A glutamate at the head of an acidic run on one helix sits in the middle of the site considered here, with a histidine and two arginines close by. The target is a NUDIX hydrolase from Edaphocola, possibly one domain of it, and the binder is a nanobody. Every structure and outcome here comes from a model's prediction of each variant's interface, and nothing is measured.

Target sequence: MSTLFNVRVYGIVINEQQEVLLSEEQYGKHHFVKFPGGGLDYGEGAIECIHREFEEELCLRIKHCTHFYTTDFFQKSMMDDTQIISIYYIVELEEGQEIPAHSDTGILYFHPINESLESKLSLPIDKVVGRMLENKV

Starting nanobody: QVKLQESGGGLVQPGGSLRLSCASSVPFRRFIRNGWYRQAPGKQRELVAGITSKGKAYYADSVKGRFTISRDDAKNTVFLQMNSLTTEDTAVYYCNAYKIRGGEVYDYWGQGTQVTVSS

In silico complex, binder last:
């Protein structure tokens, strides 16, 4: 069944050094730097989705998450004929976990939350979130 | 009340195999993830394997290639097939699952089953 919407859910993990967790991924010859997360499946809510995605991609448990941003403008997918709706949560991880250097799809690392963050991120919605993080003091 | 019950532990020689089962009183689809943890004497509890509501399995590095987690939704049972066992696998194995309600995490744990690997 084709869909008109592609709903994505992403987690924003900030460490004590005010750095945010990014995922650098390869799709064919395209490189993307983005927040970790993925597609919302039928039968789950958005918070259930980000918990599931962190388990699947990162093997990490979330202690608590708080809504940060939901796409407030039209964004067409670069990959197919769907409209993207992206939902971002600030994620607090359970203690005592190590963040892996690799996921199934890419390389994970922390990047400073400074004026270079927006340009580091690849996708338009992620860039909006990057700028919002720089301004959230 | 959600109840998880493990079975299948026991004594096995190095190189042997065991299959653990975890039965749930409610459908596994209602959980974000079902997992197996283990705790050896004097060590902290560690994740061994997990399987999400979407059916994706993942493993600790120490067990990759030797252990397989699987799920039978009709029986509300999660399995851990453990092959090529070594003495470092000796531990109490715990079944765990969690779900989300109102933004809160609700964890459920079984009582544990002992796995002992010795000659």
């Amino acid at each position: 069944m084709s869909t008109l919407f592609n709903v994505r859910v992403y987690g924003i993990v900030i460490n004590e050094q005010q750095e945010v967790l990014l995922s650098e991924e390869q799709y064919g010859k395209h490189h993307f730097v983005k927040f970790p997360g993925g597609g919302l499946d039928y039968g789950e809510g958005a918070i259930e989705c980000i918990h599931r995605e962190f388990e699947e991609e990162l093997c990490l448990r979330i202690k608590h998450c708080t809504h940060f941003y939901t796409t407030d403008f039209f964004q067409k997918s670069m990959m197919d004929d769907t409209q993207i709706i992206s939902i971002y949560y600030i994620v607090e991880l359970e203690e005592g976990q190590e963040i892996p250097a690799h996921s199934d799809t890419g390389i994970l690392y922390f990047h400073p939350i400074n004026e270079s963050l927006e340009s580091k991120l690849s996708l338009p919605i992620d860039k909006v979130v990057g700028r919002m993080l720089e301004n959230k003091v | 009340q959600v109840k998880l019950q493990e079975s299948g532990g026991g004594l096995v020689q190095p190189g042997g195999s065991l299959r653990l089962s975890c039965a749930s009183s409610v459908p596994f689809r209602r959980f974000i993830r079902n997992g197996w943890y283990r705790q050896a004497p004097g060590k902290q509890r560690e994740l061994v394997a997990g399987i999400t509501s979407k059916g994706k399995a993942y493993y600790a590095d120490s067990v990759k290639g030797r252990f397989t987690i699987s799920r039978d939704d009709a029986k509300n049972t999660v399995f851990l097939q453990m092959n090529s066992l070594t003495t470092e696998d000796t531990a109490v194995y715990y079944c765990n699952a969690y779900k989300i309600r109102g933004g809160e995490v609700y964890d459920y744990w079984g009582q544990g089953t002992q796995v002992t690997v010795s000659s």

Numbering runs sequentially along each chain, not by an antibody scheme. The glutamate is the target's E55. Mutated positions always belong to the binder, and each design is built on and compared with the working design, the best so far.

The first design changes R to Y at position 33, S to K at 53, Y to L at 98 and D to E at 107. R33 in CDR1 forms a salt bridge with target E55, and Y98 in CDR3 hydrogen-bonds to it. D107 pairs with target R61, while S53 grazes target R52. The predicted effect is strongly negative, with no reliable pose. Removing both polar links to E55 may be responsible, but the mutations cannot be judged separately.

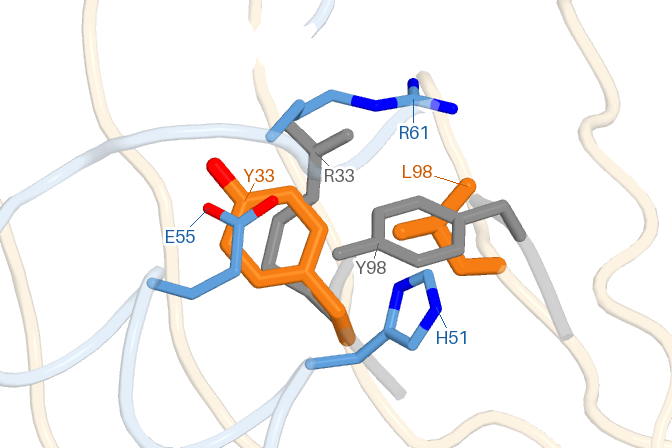
R33Y and Y98L laid onto the earlier pose near H51, E55 and R61, with old side chains gray, new ones orange and target residues blue. Each close-up shows one of several predicted models, with close polar atoms joined by dashes; only those that persist from model to model count as bonds in the text.

Next comes R to E at position 33 alone, where the arginine pairs with target E55 but also lies near the like charge of target R61. This is predicted to diminish binding sharply. The model finds no convincing pose, probably because the new carboxylate would face an acidic helix.

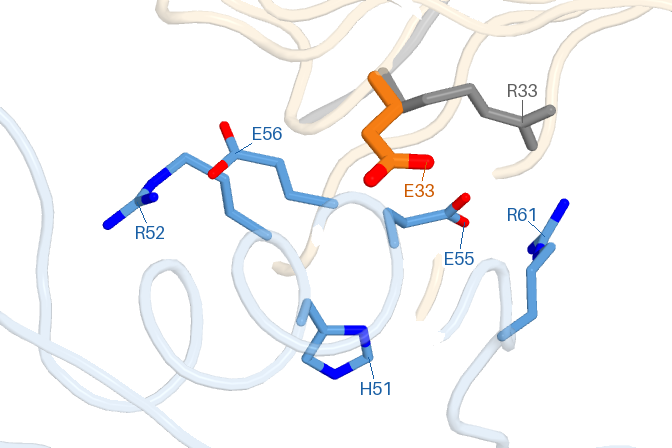
R33E laid onto the earlier pose, near target E55, E56 and R61.

Another design combines R to K at position 33, T to G at 52, G to A at 103 and D to K at 107. Besides the salt bridges of R33 and D107, this involves T52's hydrogen bond to target E56 and G103's faint contact with target I47. It ranks far worse and cannot be placed with confidence. Lysine keeps the charge at 33, but at 107 it would face target R61, a plausible source of repulsion.

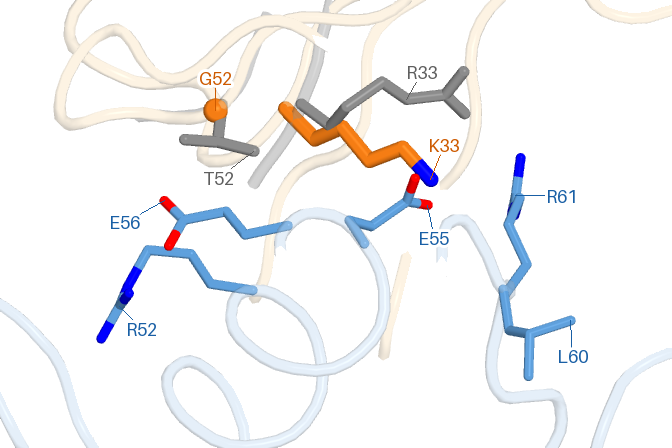
R33K and T52G laid onto the earlier pose, near target R52, E55 and E56.

V to I at position 105 enlarges a CDR3 residue that only brushes target H51, R61, I62 and K63. Predicted binding is essentially unchanged. The isoleucine packs against H51 and K63, apparently to little advantage, and the starting sequence remains the working design.

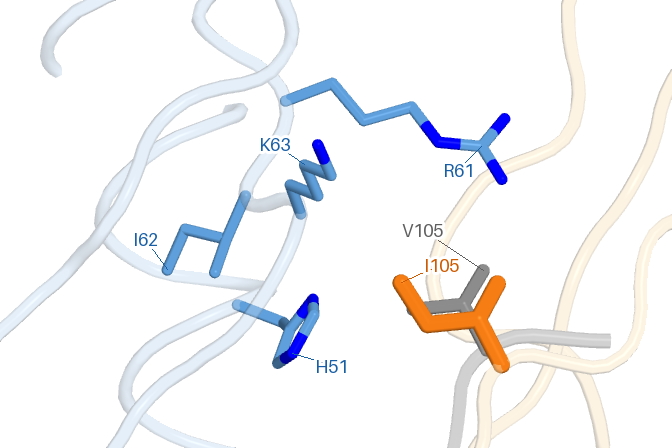
V105I beside target H51, R61, I62 and K63.

The following design has I to M at position 32, T to A at 52, Y to H at 98 and G to N at 103. I32 lies against target E48, H51 and R52, while T52 bonds to target E56, Y98 bonds to target E55 and G103 skims target I47. It comes out far behind in the prediction. M32 keeps only H51, A52 loses the hydrogen bond, and H98 holds E55 without the tyrosine's packing. N103 reaches target H64 and C65, but that seems not to repay the thinner contact along the helix.

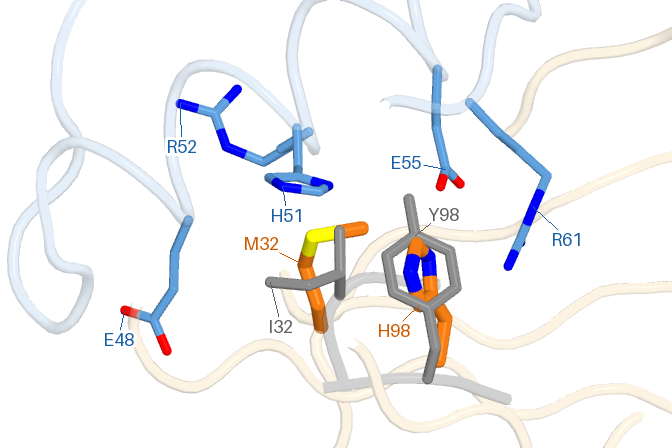
I32M and Y98H near target E48, H51, E55 and R61.

Y to Q at position 58 replaces a CDR2 ring that hydrogen-bonds to target E55 and rests on E55 and target C59. The mutation is predicted to boost binding. Glutamine keeps the hydrogen bond and the C59 contact, and binder K56 gains a bond to the backbone of target E56. A slimmer side chain may let the loop settle more closely. This becomes the working design.

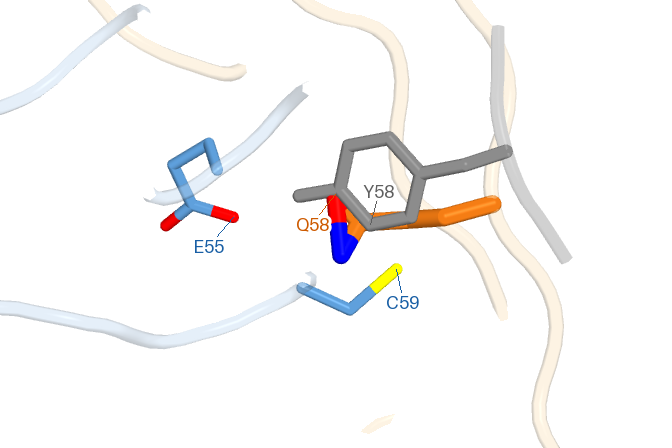
Y58Q beside target E55 and C59.

Onto it go S to K at position 53, Y to W at 98, V to S at 105 and D to E at 107. S53 and V105 touch the target lightly, whereas Y98 bonds to target E55 and D107 to target R61. The design ranks far worse, without a dependable pose. Tryptophan lacks the hydroxyl and glutamate lengthens the acid's reach, so either could upset these neighboring contacts.

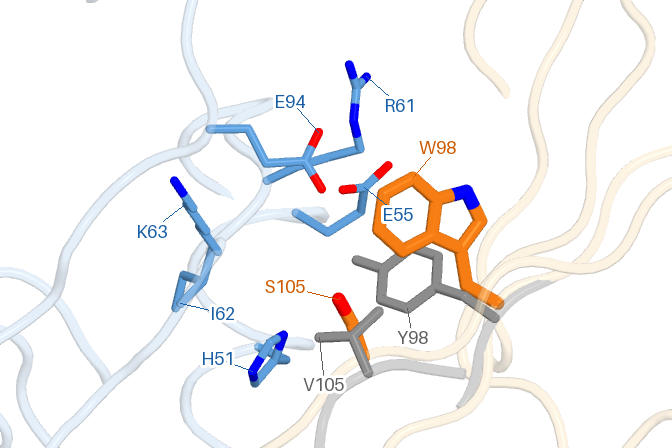
Y98W and V105S near target H51, E55 and R61.

A further set is I to Y at position 32, S to N at 53, Y to D at 98 and V to L at 105. I32 and Y98 both pack on the target helix, and the other two are peripheral. The prediction puts it far behind and leaves the pose unresolved. An aspartate facing target E55 is a likely liability, though it is not tested alone.

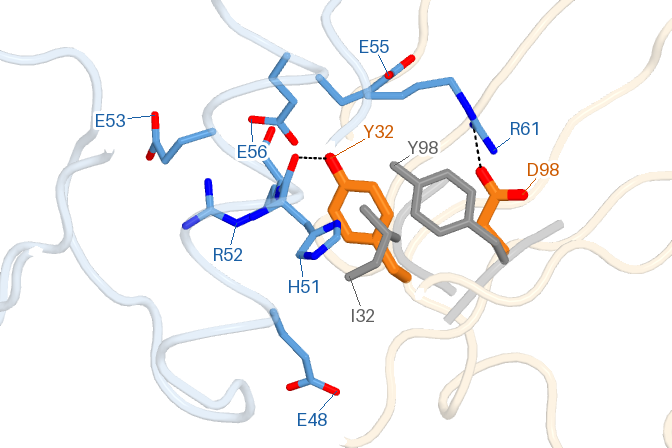
I32Y and Y98D near target E48, H51, R52 and E55.

The next design changes R to G at position 33, T to S at 52, Q to K at 58 and V to I at 105. R33 and Q58 both engage target E55, T52 bonds to target E56, and V105 sits loosely by target H51. The predicted effect is positive, and all four mutations enter the working design. K58 hydrogen-bonds to the backbone of target C59 and to target Q97, I105 packs on H51, and G33 and S52 make only glancing contact. Binder I32 shifts from target E48 toward E55, and binder K54 loses its salt bridge to target D41. The smaller residues may allow the nanobody to reseat. No single mutation can take the credit, but R33 is evidently dispensable in this combination.

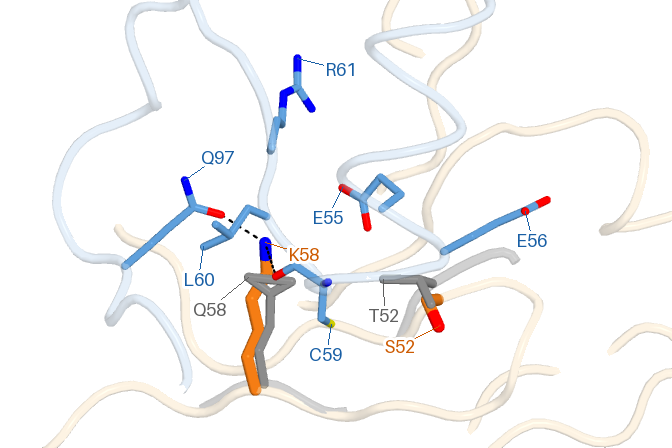
Q58K and T52S near target E55, E56, C59 and Q97, with the old binder laid onto the new pose.

G to N at position 33, S to F at 52, K to V at 58 and I to T at 100 follow. G33 and S52 lie just off target E55, K58 bonds to target C59 and Q97, and I100 packs on target E48 and H51. Binding is predicted to diminish greatly, and no trustworthy pose emerges. Phenylalanine may crowd the helix, and valine cannot make lysine's side-chain hydrogen bonds.

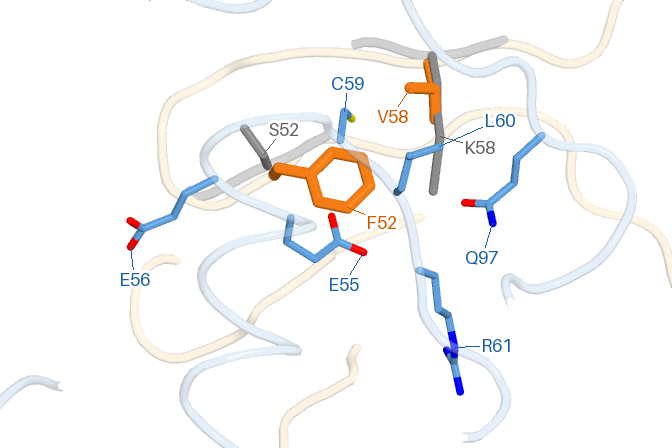
K58V and S52F laid onto the earlier pose, near target E55, C59 and Q97.

K to R at position 56 alters a CDR2 residue that rests on target C59 and forms a salt bridge with target D104. The design ranks about level and is not kept. Arginine preserves the bridge and adds hydrogen bonds to the backbones of target E57 and H102, while binder N96 loses its bond to target R61. The gains and the loss may offset each other.

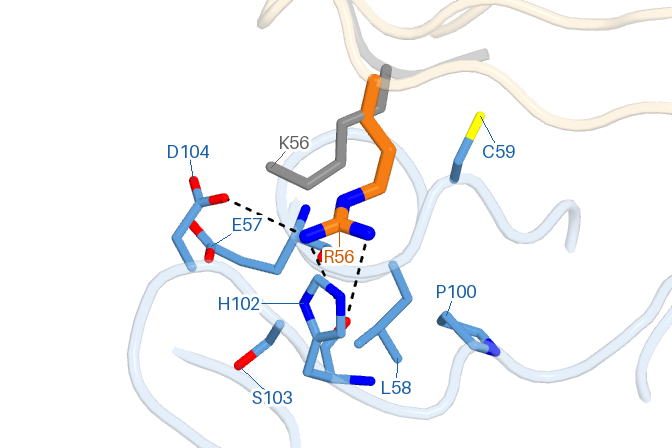
K56R among target E57, C59, H102 and D104.

Another combination is I to L at position 32, K to V at 56, K to W at 58 and D to E at 107. I32 packs on target H51 and E55, the lysines reach target D104, C59 and Q97, and D107 pairs with target R61. The predicted effect is heavily negative, with the pose uncertain. Stripping two positive charges from a loop that faces an acidic surface is a reasonable explanation.

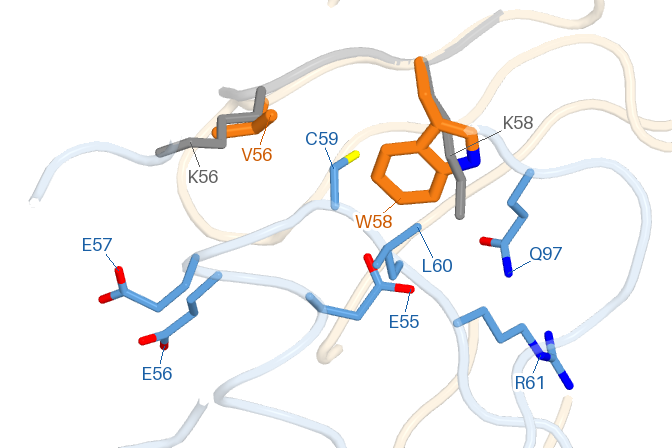
K58W and K56V laid onto the earlier pose, near target E55, E57, C59 and Q97.

Then come I to F at position 32, S to T at 52, K to L at 58 and I to L at 100. The isoleucines flank target H51, S52 grazes target E56, and K58 holds target C59 and Q97. This design ranks far worse. F32 and L100 both pack on target E48 and H51, and T52 regains its bond to E56, but L58 merely leans on target E55. Binder K56 leaves C59, and binder K64 loses a salt bridge to target E98. The grip beyond the helix appears to loosen.

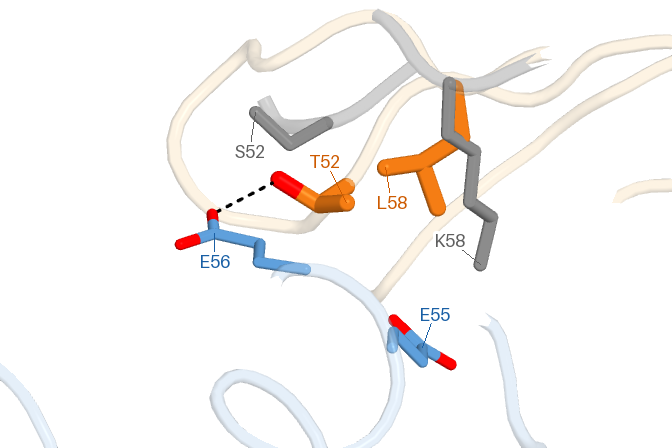
K58L and S52T near target E55 and E56, with the old binder laid onto the new pose.

The next mutations are F to I at position 28, N to M at 34, S to R at 53 and I to V at 100. F28 and N34 have no lasting target contact, S53 brushes target E56, and I100 lies on target E48 and H51. The design comes out behind in the prediction. V100 keeps the same partners and R53 only skims target R52 and E56, so the contacts do not explain the decline.

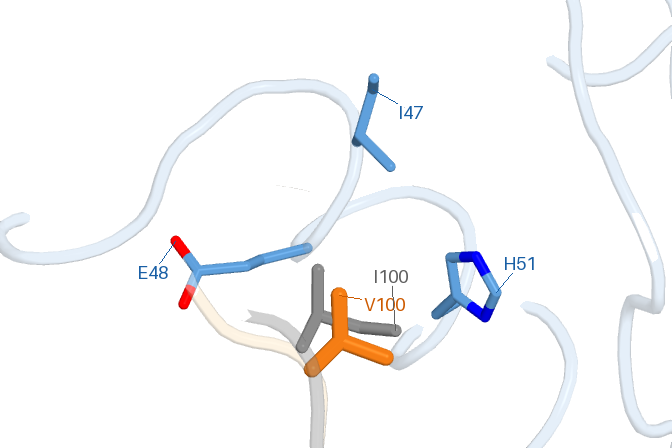
I100V near target I47, E48 and H51.

I to V at position 100 is now made alone, shortening the side chain against target E48 and H51. The predicted effect is neutral, and the working design stands. Valine covers both residues, which suggests that the preceding decline involves the other mutations.

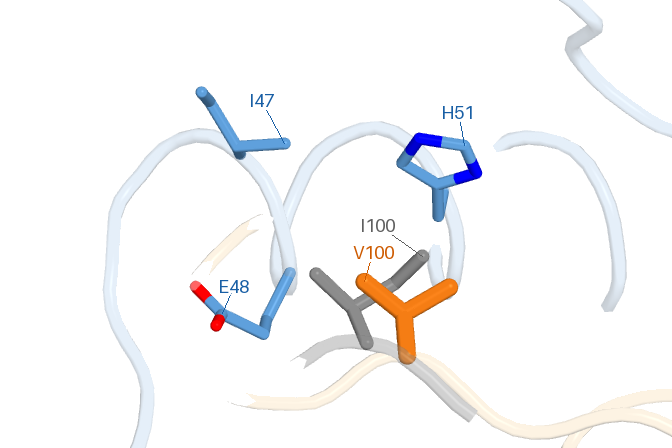
I100V as a single mutation beside target I47, E48 and H51.

A further design joins K to R at position 56, A to F at 57, K to V at 99 and I to V at 100. K56 pairs with target D104, A57 grazes target C59, K99 has no stable target contact, and I100 meets target E48 and H51. It comes out ahead in the prediction and becomes the working design. R56 again bonds to the backbones of target E57 and H102, while the other positions keep much the same contacts. Since the mutations at 56 and 100 are each neutral alone, the gain may come from F57, V99 or the combination, perhaps through loop shape. The contacts do not settle it.

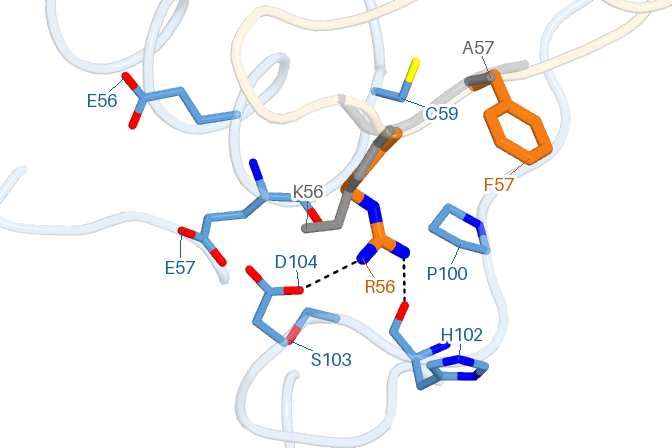
K56R and A57F near target E57, C59, H102 and D104.

K to S at position 58 shortens the residue that hydrogen-bonds to the backbone of target C59 and to target Q97. The mutation is predicted to diminish binding. Serine still touches C59 but makes neither bond, suggesting that lysine's reach and polar tip matter here.

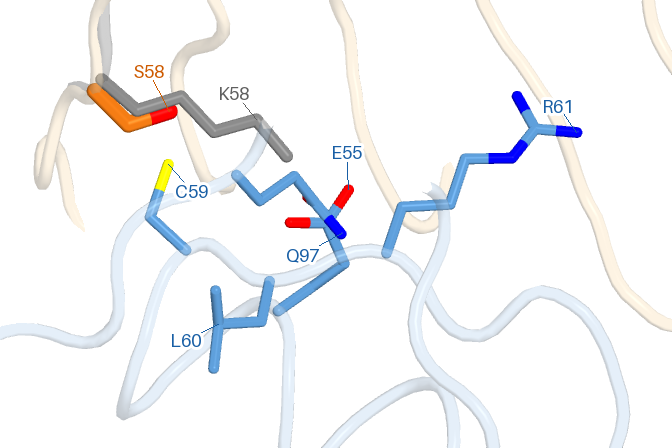
K58S near target C59 and Q97.

The best design overall is therefore the one before this serine mutation. It carries G33, S52, R56, F57, K58, V99, V100 and I105, has a confidently modelled interface, and ranks far better than the start in predicted binding.

Final nanobody: QVKLQESGGGLVQPGGSLRLSCASSVPFRRFIGNGWYRQAPGKQRELVAGISSKGRFKYADSVKGRFTISRDDAKNTVFLQMNSLTTEDTAVYYCNAYVVRGGEIYDYWGQGTQVTVSS

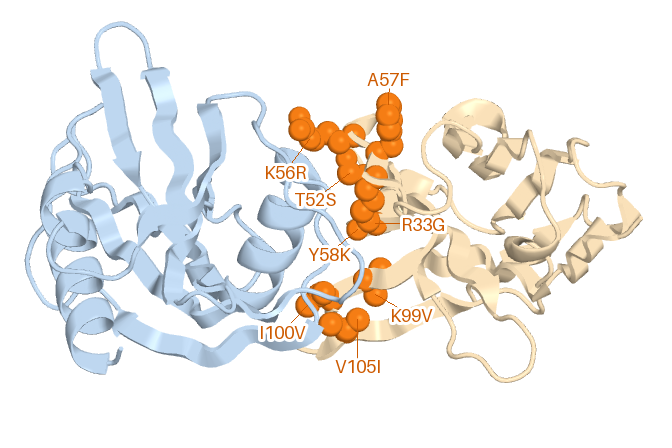
The final complex, with the target pale blue, the binder pale orange and side chains that differ from the start as orange spheres.

Against this target, the predictions favor long, positively charged side chains in CDR2. Binder K54 pairs with target E57, lysine or arginine at 56 reaches target D104, and K58 bonds to target C59 and Q97. Along the helix they favor moderate aliphatic residues around target H51: isoleucine at 32, and isoleucine or valine at 100 and 105. The backbone of binder G102 and G103 bonds to target E48. Y98 on target E55 and D107 on target R61 persist throughout the working designs, although neither is tested alone, and small residues at 33 and 52 suit the final pose. The predictions argue against an acid facing E55 and against short or hydrophobic replacements for K58, and they give no reason to assume that extra contacts alone make a better binder.